A glutamine on one of the target's β-strands lies in the midst of the binding site, where two helices of the binder meet it with hydrogen bonds. Around it are small polar strand residues and loops bearing lysine and arginine. The target is a carboxypeptidase regulatory-like domain-containing protein from Lipirellulaceae's namesake family, the Lacipirellulaceae, and the binder is a 75-residue minibinder with four helices. All structures and outcomes described here are model predictions, and none has been checked by experiment.

Target sequence: MAVLCLACTLAVGCGFGSSNTARVTGTVTIGGKPIPDDASALITISPASGGEVKPATAPINSGKYEAPNAPTGPVNVTFQITRPVGPKQFSERTGQEYQKQKDLVPSQRSTGIAATITGENPTLDFDL

Starting binder sequence: SLEELADKILKQDDLDISYIPYFTNQLKIRLLKGMSVEKIEKIIKKFLERLKKRGFKAYDEAKKLIHRNFSNYFN

Co-folded model of the target and the binder:
Amino acid sequence: MAVLCLACTLAVGCGFGSSNTARVTGTVTIGGKPIPDDASALITISPASGGEVKPATAPINSGKYEAPNAPTGPVNVTFQITRPVGPKQFSERTGQEYQKQKDLVPSQRSTGIAATITGENPTLDFDL
Amino acid sequence: SLEELADKILKQDDLDISYIPYFTNQLKIRLLKGMSVEKIEKIIKKFLERLKKRGFKAYDEAKKLIHRNFSNYFN
């Protein structure tokens, strides 16, 4: 009778598949101000140790992001936020119009921000 | 190293676009630490050639992301 209480062991298998990633959400500001509407903005969450877990990249829309498959544990969080400046130009090399881009990420933040991802649905807010 | 990261990206059967912003951020770090623009340009050109050779469906998207971050160098 007591040996068949091994049904409790069945719950162990359910935990293994869900522990490697998390759904991270949050907000991003620059110097306390909203990201300009004409900027293209991405957040990238990558493992700090450079292990086998892949980075997660998500767009930042209206200062908000959702990264549904971010690595858990120690991470480095980086941002690619640029806005067009100046006139449109033509590249003979690519055959396309382009505009010069201004990087809005302060230089001290360009190497990233260390964080730790724990739980299933953490919220991480950043001011750059 | 940049070479190890590039090799990992190129080993994929399908290009996971998430690696491209990670790669360009690693290039930005080198630039901030004093690597010359000419060396950065050479690394980018070689990486793009290798990506094109692999025939990834997402190549055009990857190229666009890279050029957006380094547009001042590739005009």
């Amino acid at each position: 009778m007591a040996v068949l209480c091994l049904a409790c062991t069945l719950a162990v298998g359910c935990g293994f598949g869900s522990s490697n990633t998390a759904r991270v959400t949050g907000t991003v500001t620059i110097g306390g101000k909203p990201i300009p509407d004409d900027a293209s903005a991405l957040i990238t969450i990558s493992p700090a140790s450079g292990g086998e877990v892949k980075p997660a990249t998500a767009p930042i829309n209206s200062g908000k992001y959702e990264a549904p498959n971010a690595p858990t544990g120690p991470v480095n969080v980086t941002f690619q936020i640029t806005r067009p400046v100046g006139p449109k130009q033509f590249s003979e090399r690519t055959g396309q119009e382009y505009q010069k881009q201004k990087d809005l990420v302060p230089s001290q933040r360009s190497t990233g921000i260390a964080a730790t991802i724990t739980g299933e649905n953490p919220t991480l807010d950043f001011d750059l | 190293s940049l070479e190890e990261l590039a090799d990992k990206i190129l080993k994929q059967d399908d290009l996971d676009i998430s690696y491209i912003p990670y790669f360009t951020n690693q290039l930005k770090i080198r630039l901030l630490k004093g690597m010359s623009v000419e060396k950065i340009e050479k690394i980018i050109k070689k990486f793009l050639e290798r990506l094109k050779k692999r025939g990834f469906k997402a190549y055009d998207e990857a190229k666009k992301l890279i050029h957006r971050n380094f547009s001042n160098y590739f005009n």

In the starting model, binder helix 2 lies across the target's strands, where Pro21 and Thr24 hydrogen-bond to the glutamine, Gln80. Binder Asn69 reaches it from helix 4, and the binder's C-terminus lies by target Arg93 and Tyr98. Each design makes one replacement in the template, meaning the best binder so far, and is compared with that template.

The first design changes leucine 32 to tyrosine in binder helix 2, where the leucine only grazes target Ser107 and Ser110. The prediction puts it about level with the template. The tyrosine rests against target Ser107 and Thr111, but covering this small polar patch apparently adds little, and leucine stays.

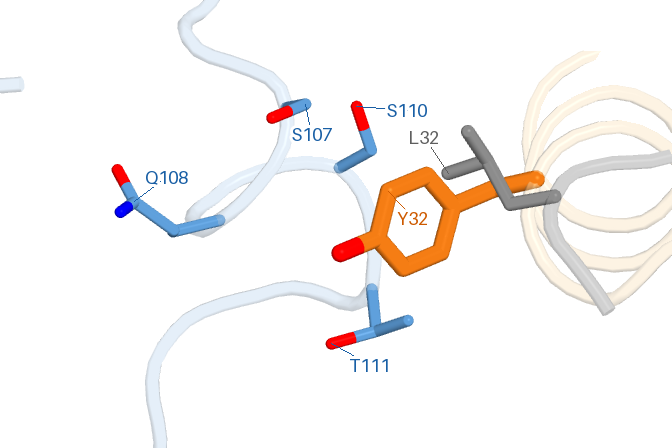
Leucine 32 to tyrosine beside target Ser107, Ser110 and Thr111, with the old side chain in gray, the new one in orange and target residues in blue. Only one of the repeated predictions is pictured each time, with dashes for its possible hydrogen bonds; the description keeps to bonds found in a majority of the models.

One turn earlier in the helix, the binder forms a salt bridge with target Asp103, and changing lysine 28 to serine replaces the residue responsible. This design is predicted to bind worse, and the model cannot place it on the target with confidence. Serine is short and uncharged, so loss of the ion pair is the likely cause.

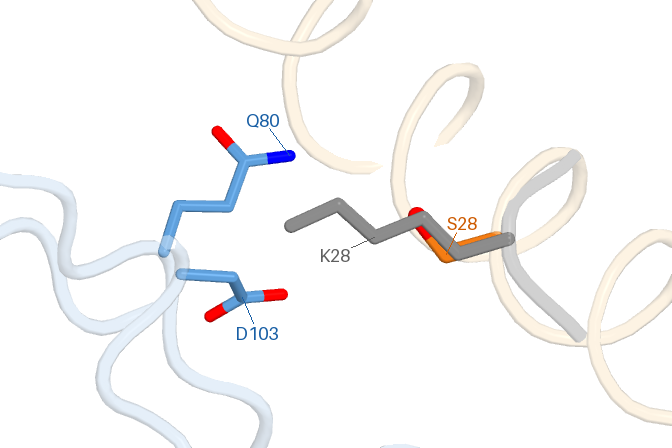
Lysine 28 to serine near target Gln80 and Asp103, with the variant laid onto the template's pose.

Phenylalanine 74 to leucine alters the end of binder helix 4, where the ring lies against target Arg93 and the backbone hydrogen-bonds to it. The design comes out ahead in the prediction and becomes the template. Leucine makes only glancing contact with Arg93, so the contacts do not explain the gain. The ring may have been awkward to accommodate there.

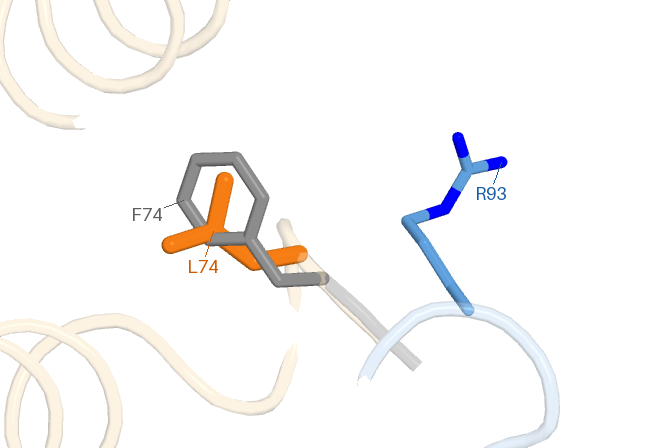
Phenylalanine 74 to leucine next to target Arg93.

Back in helix 2, isoleucine 29 to tyrosine replaces a side chain that sits against target Thr111. Predicted binding is far worse, and no reliable pose emerges. A plausible reading is that the space beside Thr111 cannot take a long aromatic side chain without displacing the helix.

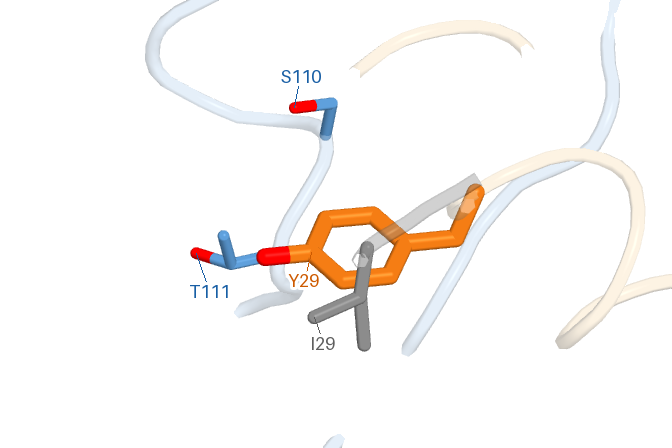
Isoleucine 29 to tyrosine beside target Ser110 and Thr111.

Serine 18 to tryptophan falls near the start of helix 2, at a residue whose backbone hydrogen-bonds to target Thr57. The design is predicted to bind about as well as the template and is not kept. The backbone bond survives and the indole lies against Thr57, while binder Asn69 loses its hydrogen bond to target Gln80. There seems to be room for a large ring, with the gain and loss perhaps cancelling.

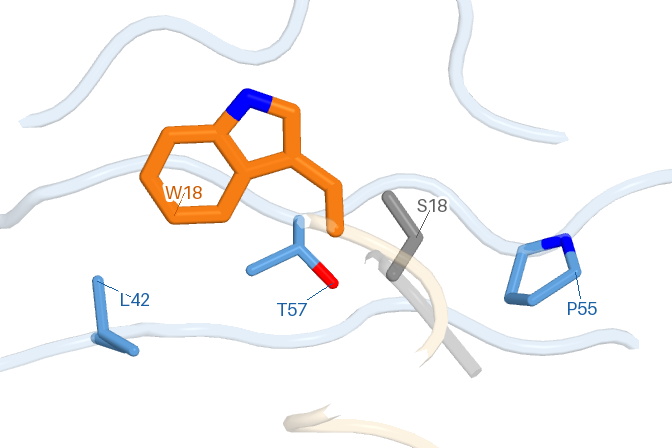
Serine 18 to tryptophan near target Leu42, Pro55 and Thr57.

In helix 4, serine 71 to proline changes a residue in light contact with target Gln99, Lys100 and Gln101. It comes out far behind in the prediction, without a dependable pose. Proline lacks the amide hydrogen that a helix needs at this point, so it probably distorts the segment that presents the binder's C-terminus to the target.

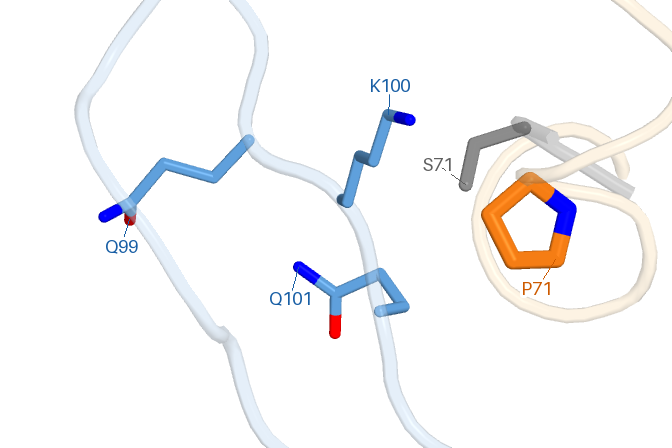
Serine 71 to proline alongside target Gln99, Lys100 and Gln101.

Leucine 74 to glycine removes the side chain that brushes target Arg93. The prediction is essentially unchanged, and the template keeps its leucine. Glycine makes no lasting contact with the target. Elsewhere, binder Ser18 gains a hydrogen bond to the backbone of target Pro55, and binder Lys45 is no longer near the like charge of Arg93. The result suggests that the earlier gain at position 74 owed more to losing phenylalanine than to any contact made by leucine.

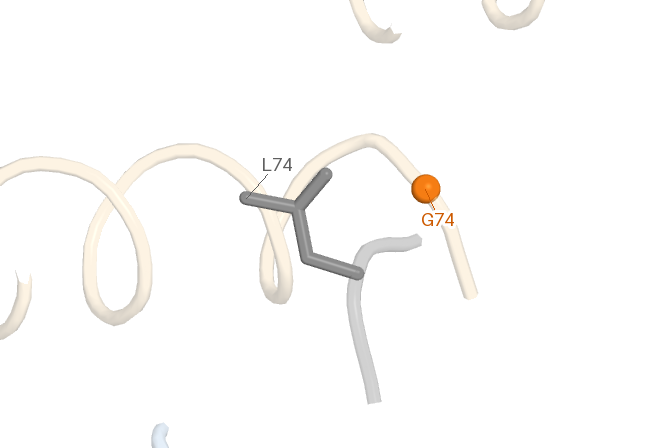
Leucine 74 to glycine, with the old binder laid onto the new pose and no target residue close enough to be drawn.

The binder's C-terminal residue hydrogen-bonds to target Ser91 and lies against Tyr98. With the replacement of asparagine 75 to aspartate, the design is predicted to bind worse. The aspartate bonds to Ser91 through its backbone, and the packing on Tyr98 is gone. The two side chains are nearly the same shape, so the site probably prefers a neutral amide, which can donate hydrogen bonds, to another negative charge beside the terminal carboxylate.

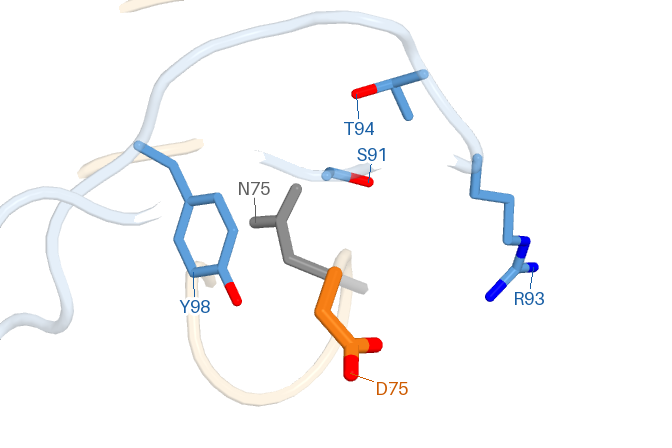
Asparagine 75 to aspartate among target Ser91, Arg93, Thr94 and Tyr98.

Asparagine 75 to serine puts a smaller, neutral residue in place of the same partner of target Ser91 and Tyr98. This design also falls behind in the prediction, and its position on the target is uncertain. Neutrality alone appears insufficient, perhaps because serine is too short to serve both target residues. Asparagine is retained.

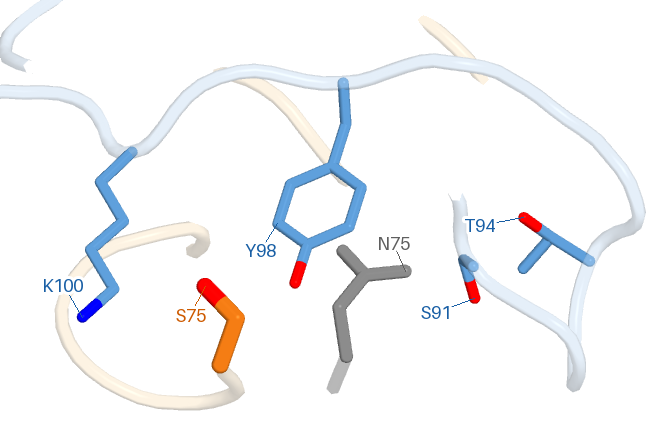
Asparagine 75 to serine near target Ser91, Thr94, Tyr98 and Lys100, with the variant laid onto the template's pose.

Isoleucine 17 to phenylalanine, at the start of helix 2, changes a residue with no persistent target contact. The design is predicted to bind far better and is adopted as the template. The ring itself only just reaches target Leu42, but binder Leu65 now packs against that leucine, and binder Ser18 hydrogen-bonds to the backbone of target Pro55. Binder Thr24 and Asn69 give up their bonds to target Gln80, and binder Lys45 is no longer close to target Arg93. The phenylalanine may therefore act indirectly, adjusting how helices 2 and 4 sit so that an exposed hydrophobic residue of the target is better covered.

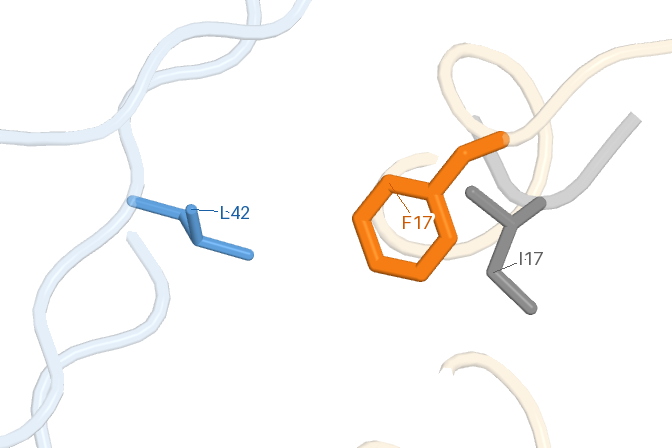
Isoleucine 17 to phenylalanine near target Leu42.

In this template, binder Ser71 hydrogen-bonds to the backbone of target Gln99. Changing serine 71 to tyrosine yields a design that comes out behind in the prediction. The tyrosine lies against target Tyr98, Lys100 and Gln101 and bonds to the Gln101 backbone, and binder Thr24 regains its bond to target Gln80. However, neither the Gln99 bond nor the one from binder Asn72 to the Gln101 backbone remains. The larger side chain probably disturbs a close fit of small polar groups against the target's main chain.

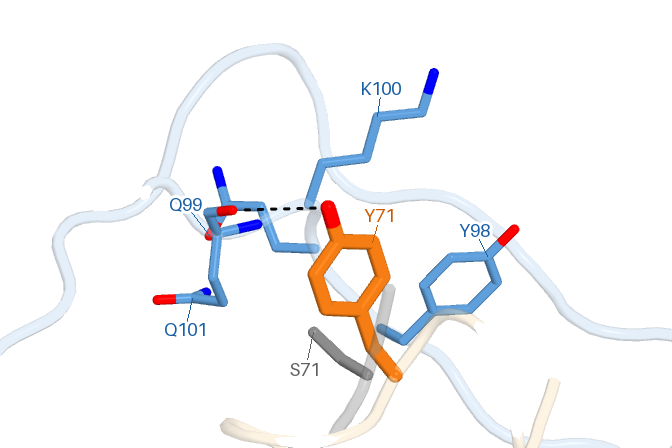
Serine 71 to tyrosine against target Tyr98, Gln99, Lys100 and Gln101.

Aspartate 14 to histidine lies in the loop before binder helix 2, where the aspartate's backbone hydrogen-bonds to target Lys54. The model predicts worse binding. Histidine has no stable contact with the target, and binder Ser18 and Ser71 lose their bonds to the target backbone, although binder Thr24 and Asn25 gain contacts around target Thr78 and Gln80. The aspartate may help to shape the loop, and its negative charge should suit the nearby lysine.

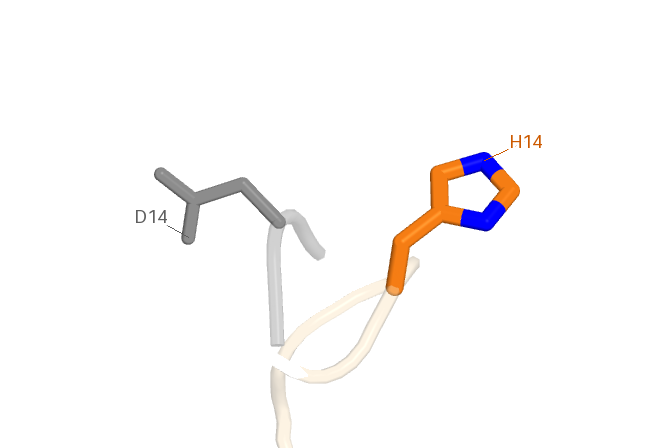
Aspartate 14 to histidine, with the old binder laid onto the new pose and no target residue near enough to be drawn.

Leucine 74 to glutamine changes a residue whose backbone, in the current template, hydrogen-bonds to target Arg93. This design comes out behind in the prediction. Glutamine holds no steady contact, neighbouring binder Asn75 loses its contacts with target Ser91 and Thr94, and binder Tyr22 comes away from target Pro55. Since glycine was tolerated in an earlier template, the absence of leucine's packing is an unlikely explanation by itself. A long polar side chain may instead unsettle the C-terminus.

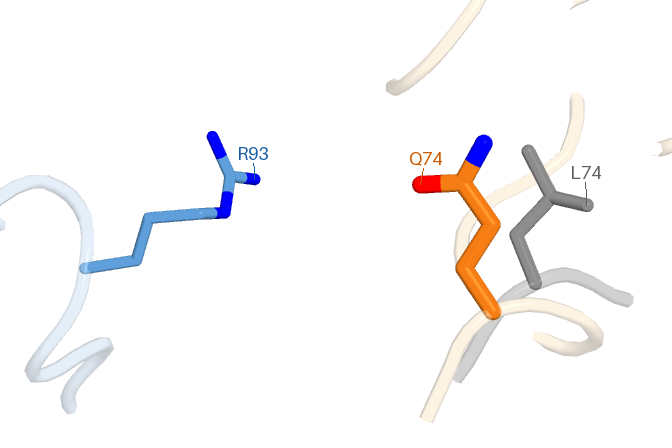
Leucine 74 to glutamine next to target Arg93.

Isoleucine 29 to valine shortens by one carbon the helix 2 side chain that rests on target Thr111. The design is predicted to bind better and takes over as the template. Valine rests on Thr111 just as isoleucine did, so no new contact accounts for the gain. Together with the tyrosine result, this suggests a tight space in which a compact hydrophobic group lets the helix sit more comfortably.

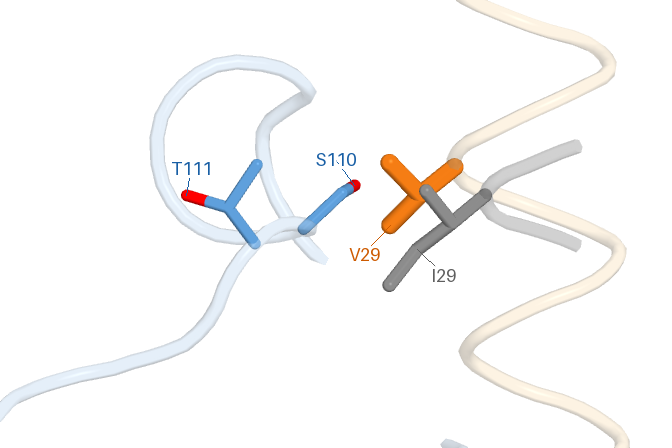
Isoleucine 29 to valine beside target Ser110 and Thr111.

Serine 18 to isoleucine replaces the residue that now hydrogen-bonds to the backbone of target Pro55. The prediction places it far behind the template. Isoleucine packs against target Lys54 and Thr57 but cannot supply that bond, and farther along the helix binder Asn25 loses its bond to the backbone of target Ser110. Bulk alone is probably not the cause, because tryptophan was tolerated before the Pro55 bond had formed. The loss of that bond, or a branch so close to the main chain, may shift helix 2.

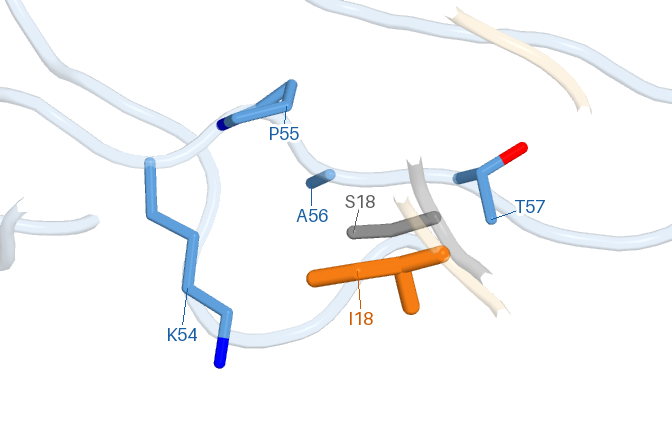
Serine 18 to isoleucine near target Lys54, Pro55, Ala56 and Thr57.

Histidine 67 to tyrosine changes a helix 4 residue that does not consistently touch the target. The design comes out even with the template in the prediction, and histidine stays. The tyrosine reaches target Thr94, but this contact at the polar rim of the site seems to be worth little.

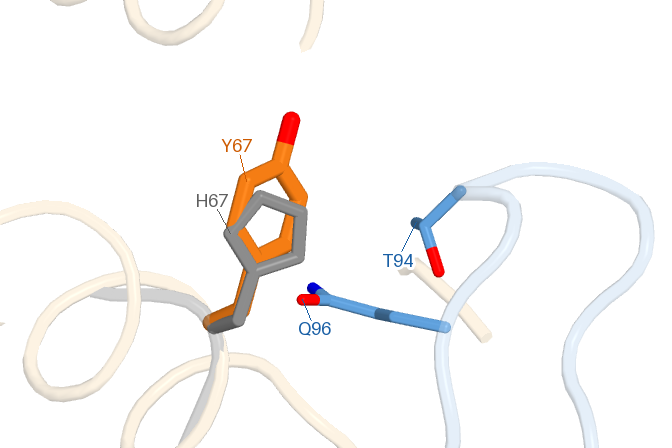
Histidine 67 to tyrosine near target Thr94 and Gln96.

Proline 21 to isoleucine alters a central helix 2 residue that sits against target Leu42 and Thr57 and hydrogen-bonds through its backbone to Gln80. The design is predicted to bind far worse. Isoleucine keeps all of these contacts, and the differences appear farther along the helix. Binder Asn25 trades packing on target Thr78 for a hydrogen bond to it and leans onto Gln80, while both Asn25 and binder Lys28 lose their bonds to target Ser110. Proline's compact ring and constrained backbone probably set the course of the helix in a way that isoleucine cannot.

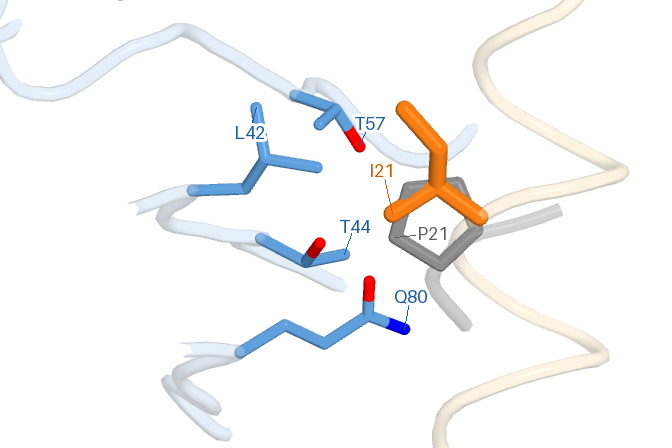
Proline 21 to isoleucine over target Leu42, Thr44, Thr57 and Gln80.

In binder helix 3, glutamate 41 to tyrosine replaces a salt-bridge partner of target Arg93. Predicted binding is neither better nor worse to any clear degree, so the template is unchanged. The tyrosine only skims Arg93, and the backbone bond from binder Leu74 to that arginine is also lost. This ion pair appears dispensable, perhaps because it is exposed to solvent.

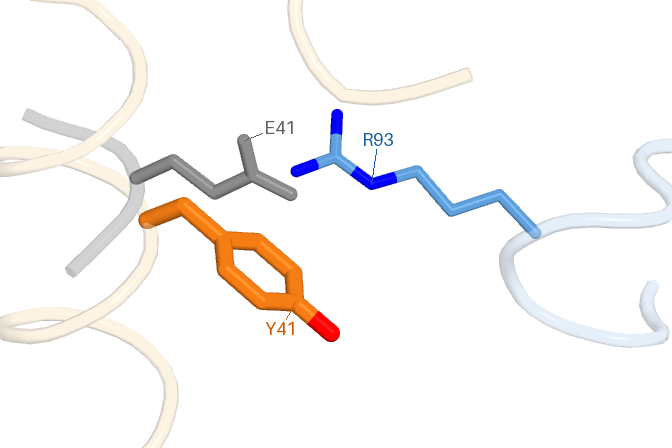
Glutamate 41 to tyrosine next to target Arg93.

Asparagine 75 to serine is now made in the current template, where the asparagine lies against target Ser91 and Tyr98 and hydrogen-bonds to Thr94. It comes out far behind in the prediction. Serine keeps only a faint contact with Ser91, and binder Arg68 loses its hydrogen bonds to target Thr82 and Gln101. As the effect reaches well back into helix 4, the terminal asparagine probably helps to hold that whole segment in place.

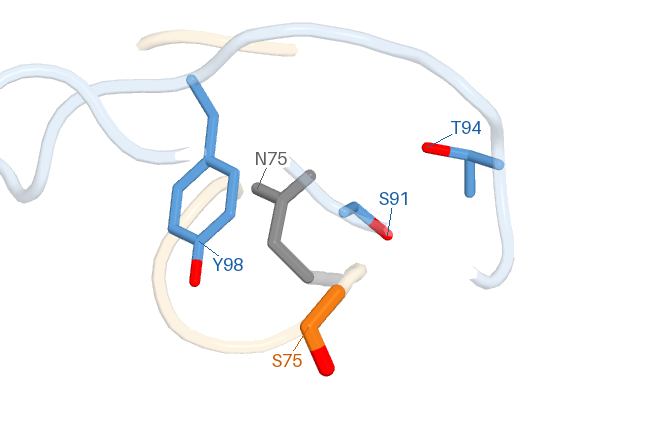
Asparagine 75 to serine among target Ser91, Thr94 and Tyr98.

The best design overall carries three replacements: phenylalanine 74 to leucine, isoleucine 17 to phenylalanine and isoleucine 29 to valine. It is predicted to bind far better than the starting binder, and its interface is modelled with confidence.

Final binder sequence: SLEELADKILKQDDLDFSYIPYFTNQLKVRLLKGMSVEKIEKIIKKFLERLKKRGFKAYDEAKKLIHRNFSNYLN

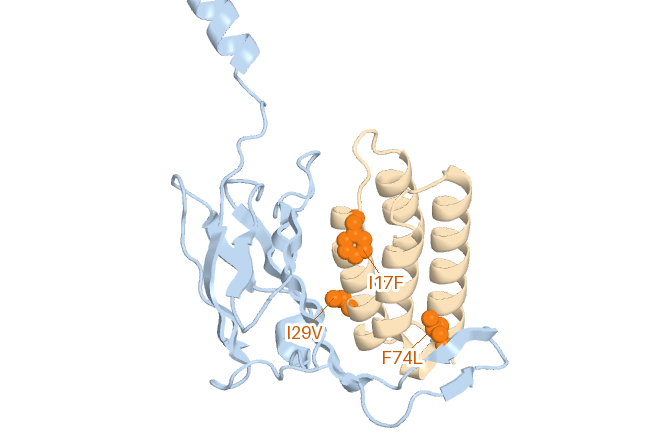
The final complex, with the target in pale blue, the binder in pale orange and the side chains that differ from the start as orange spheres.

For this target, the predictions favor a binder whose helix 2 fits closely across the strands. That means proline at position 21 over target Leu42 and Thr57, a small hydrogen-bonding serine at 18 by target Pro55, lysine at 28 for target Asp103, and a compact valine at 29 against target Thr111. Phenylalanine at 17 is strongly favored, apparently because it helps binder Leu65 cover target Leu42, and aspartate is preferred to histidine at 14 near target Lys54. In helix 4 and the tail, the models favor polar residues: serine at 71 against the target backbone and asparagine at 75 by target Ser91, Thr94 and Tyr98. Binder Arg68 and Asn72 add hydrogen bonds nearby, although neither was varied. Position 74 does better with leucine than with phenylalanine or glutamine, and tyrosine at the rim positions 32, 41 and 67 brings no predicted benefit. The predictions argue against tyrosine at 29 or 71, proline at 71, isoleucine at 18 or 21, and shortening or charging residue 75.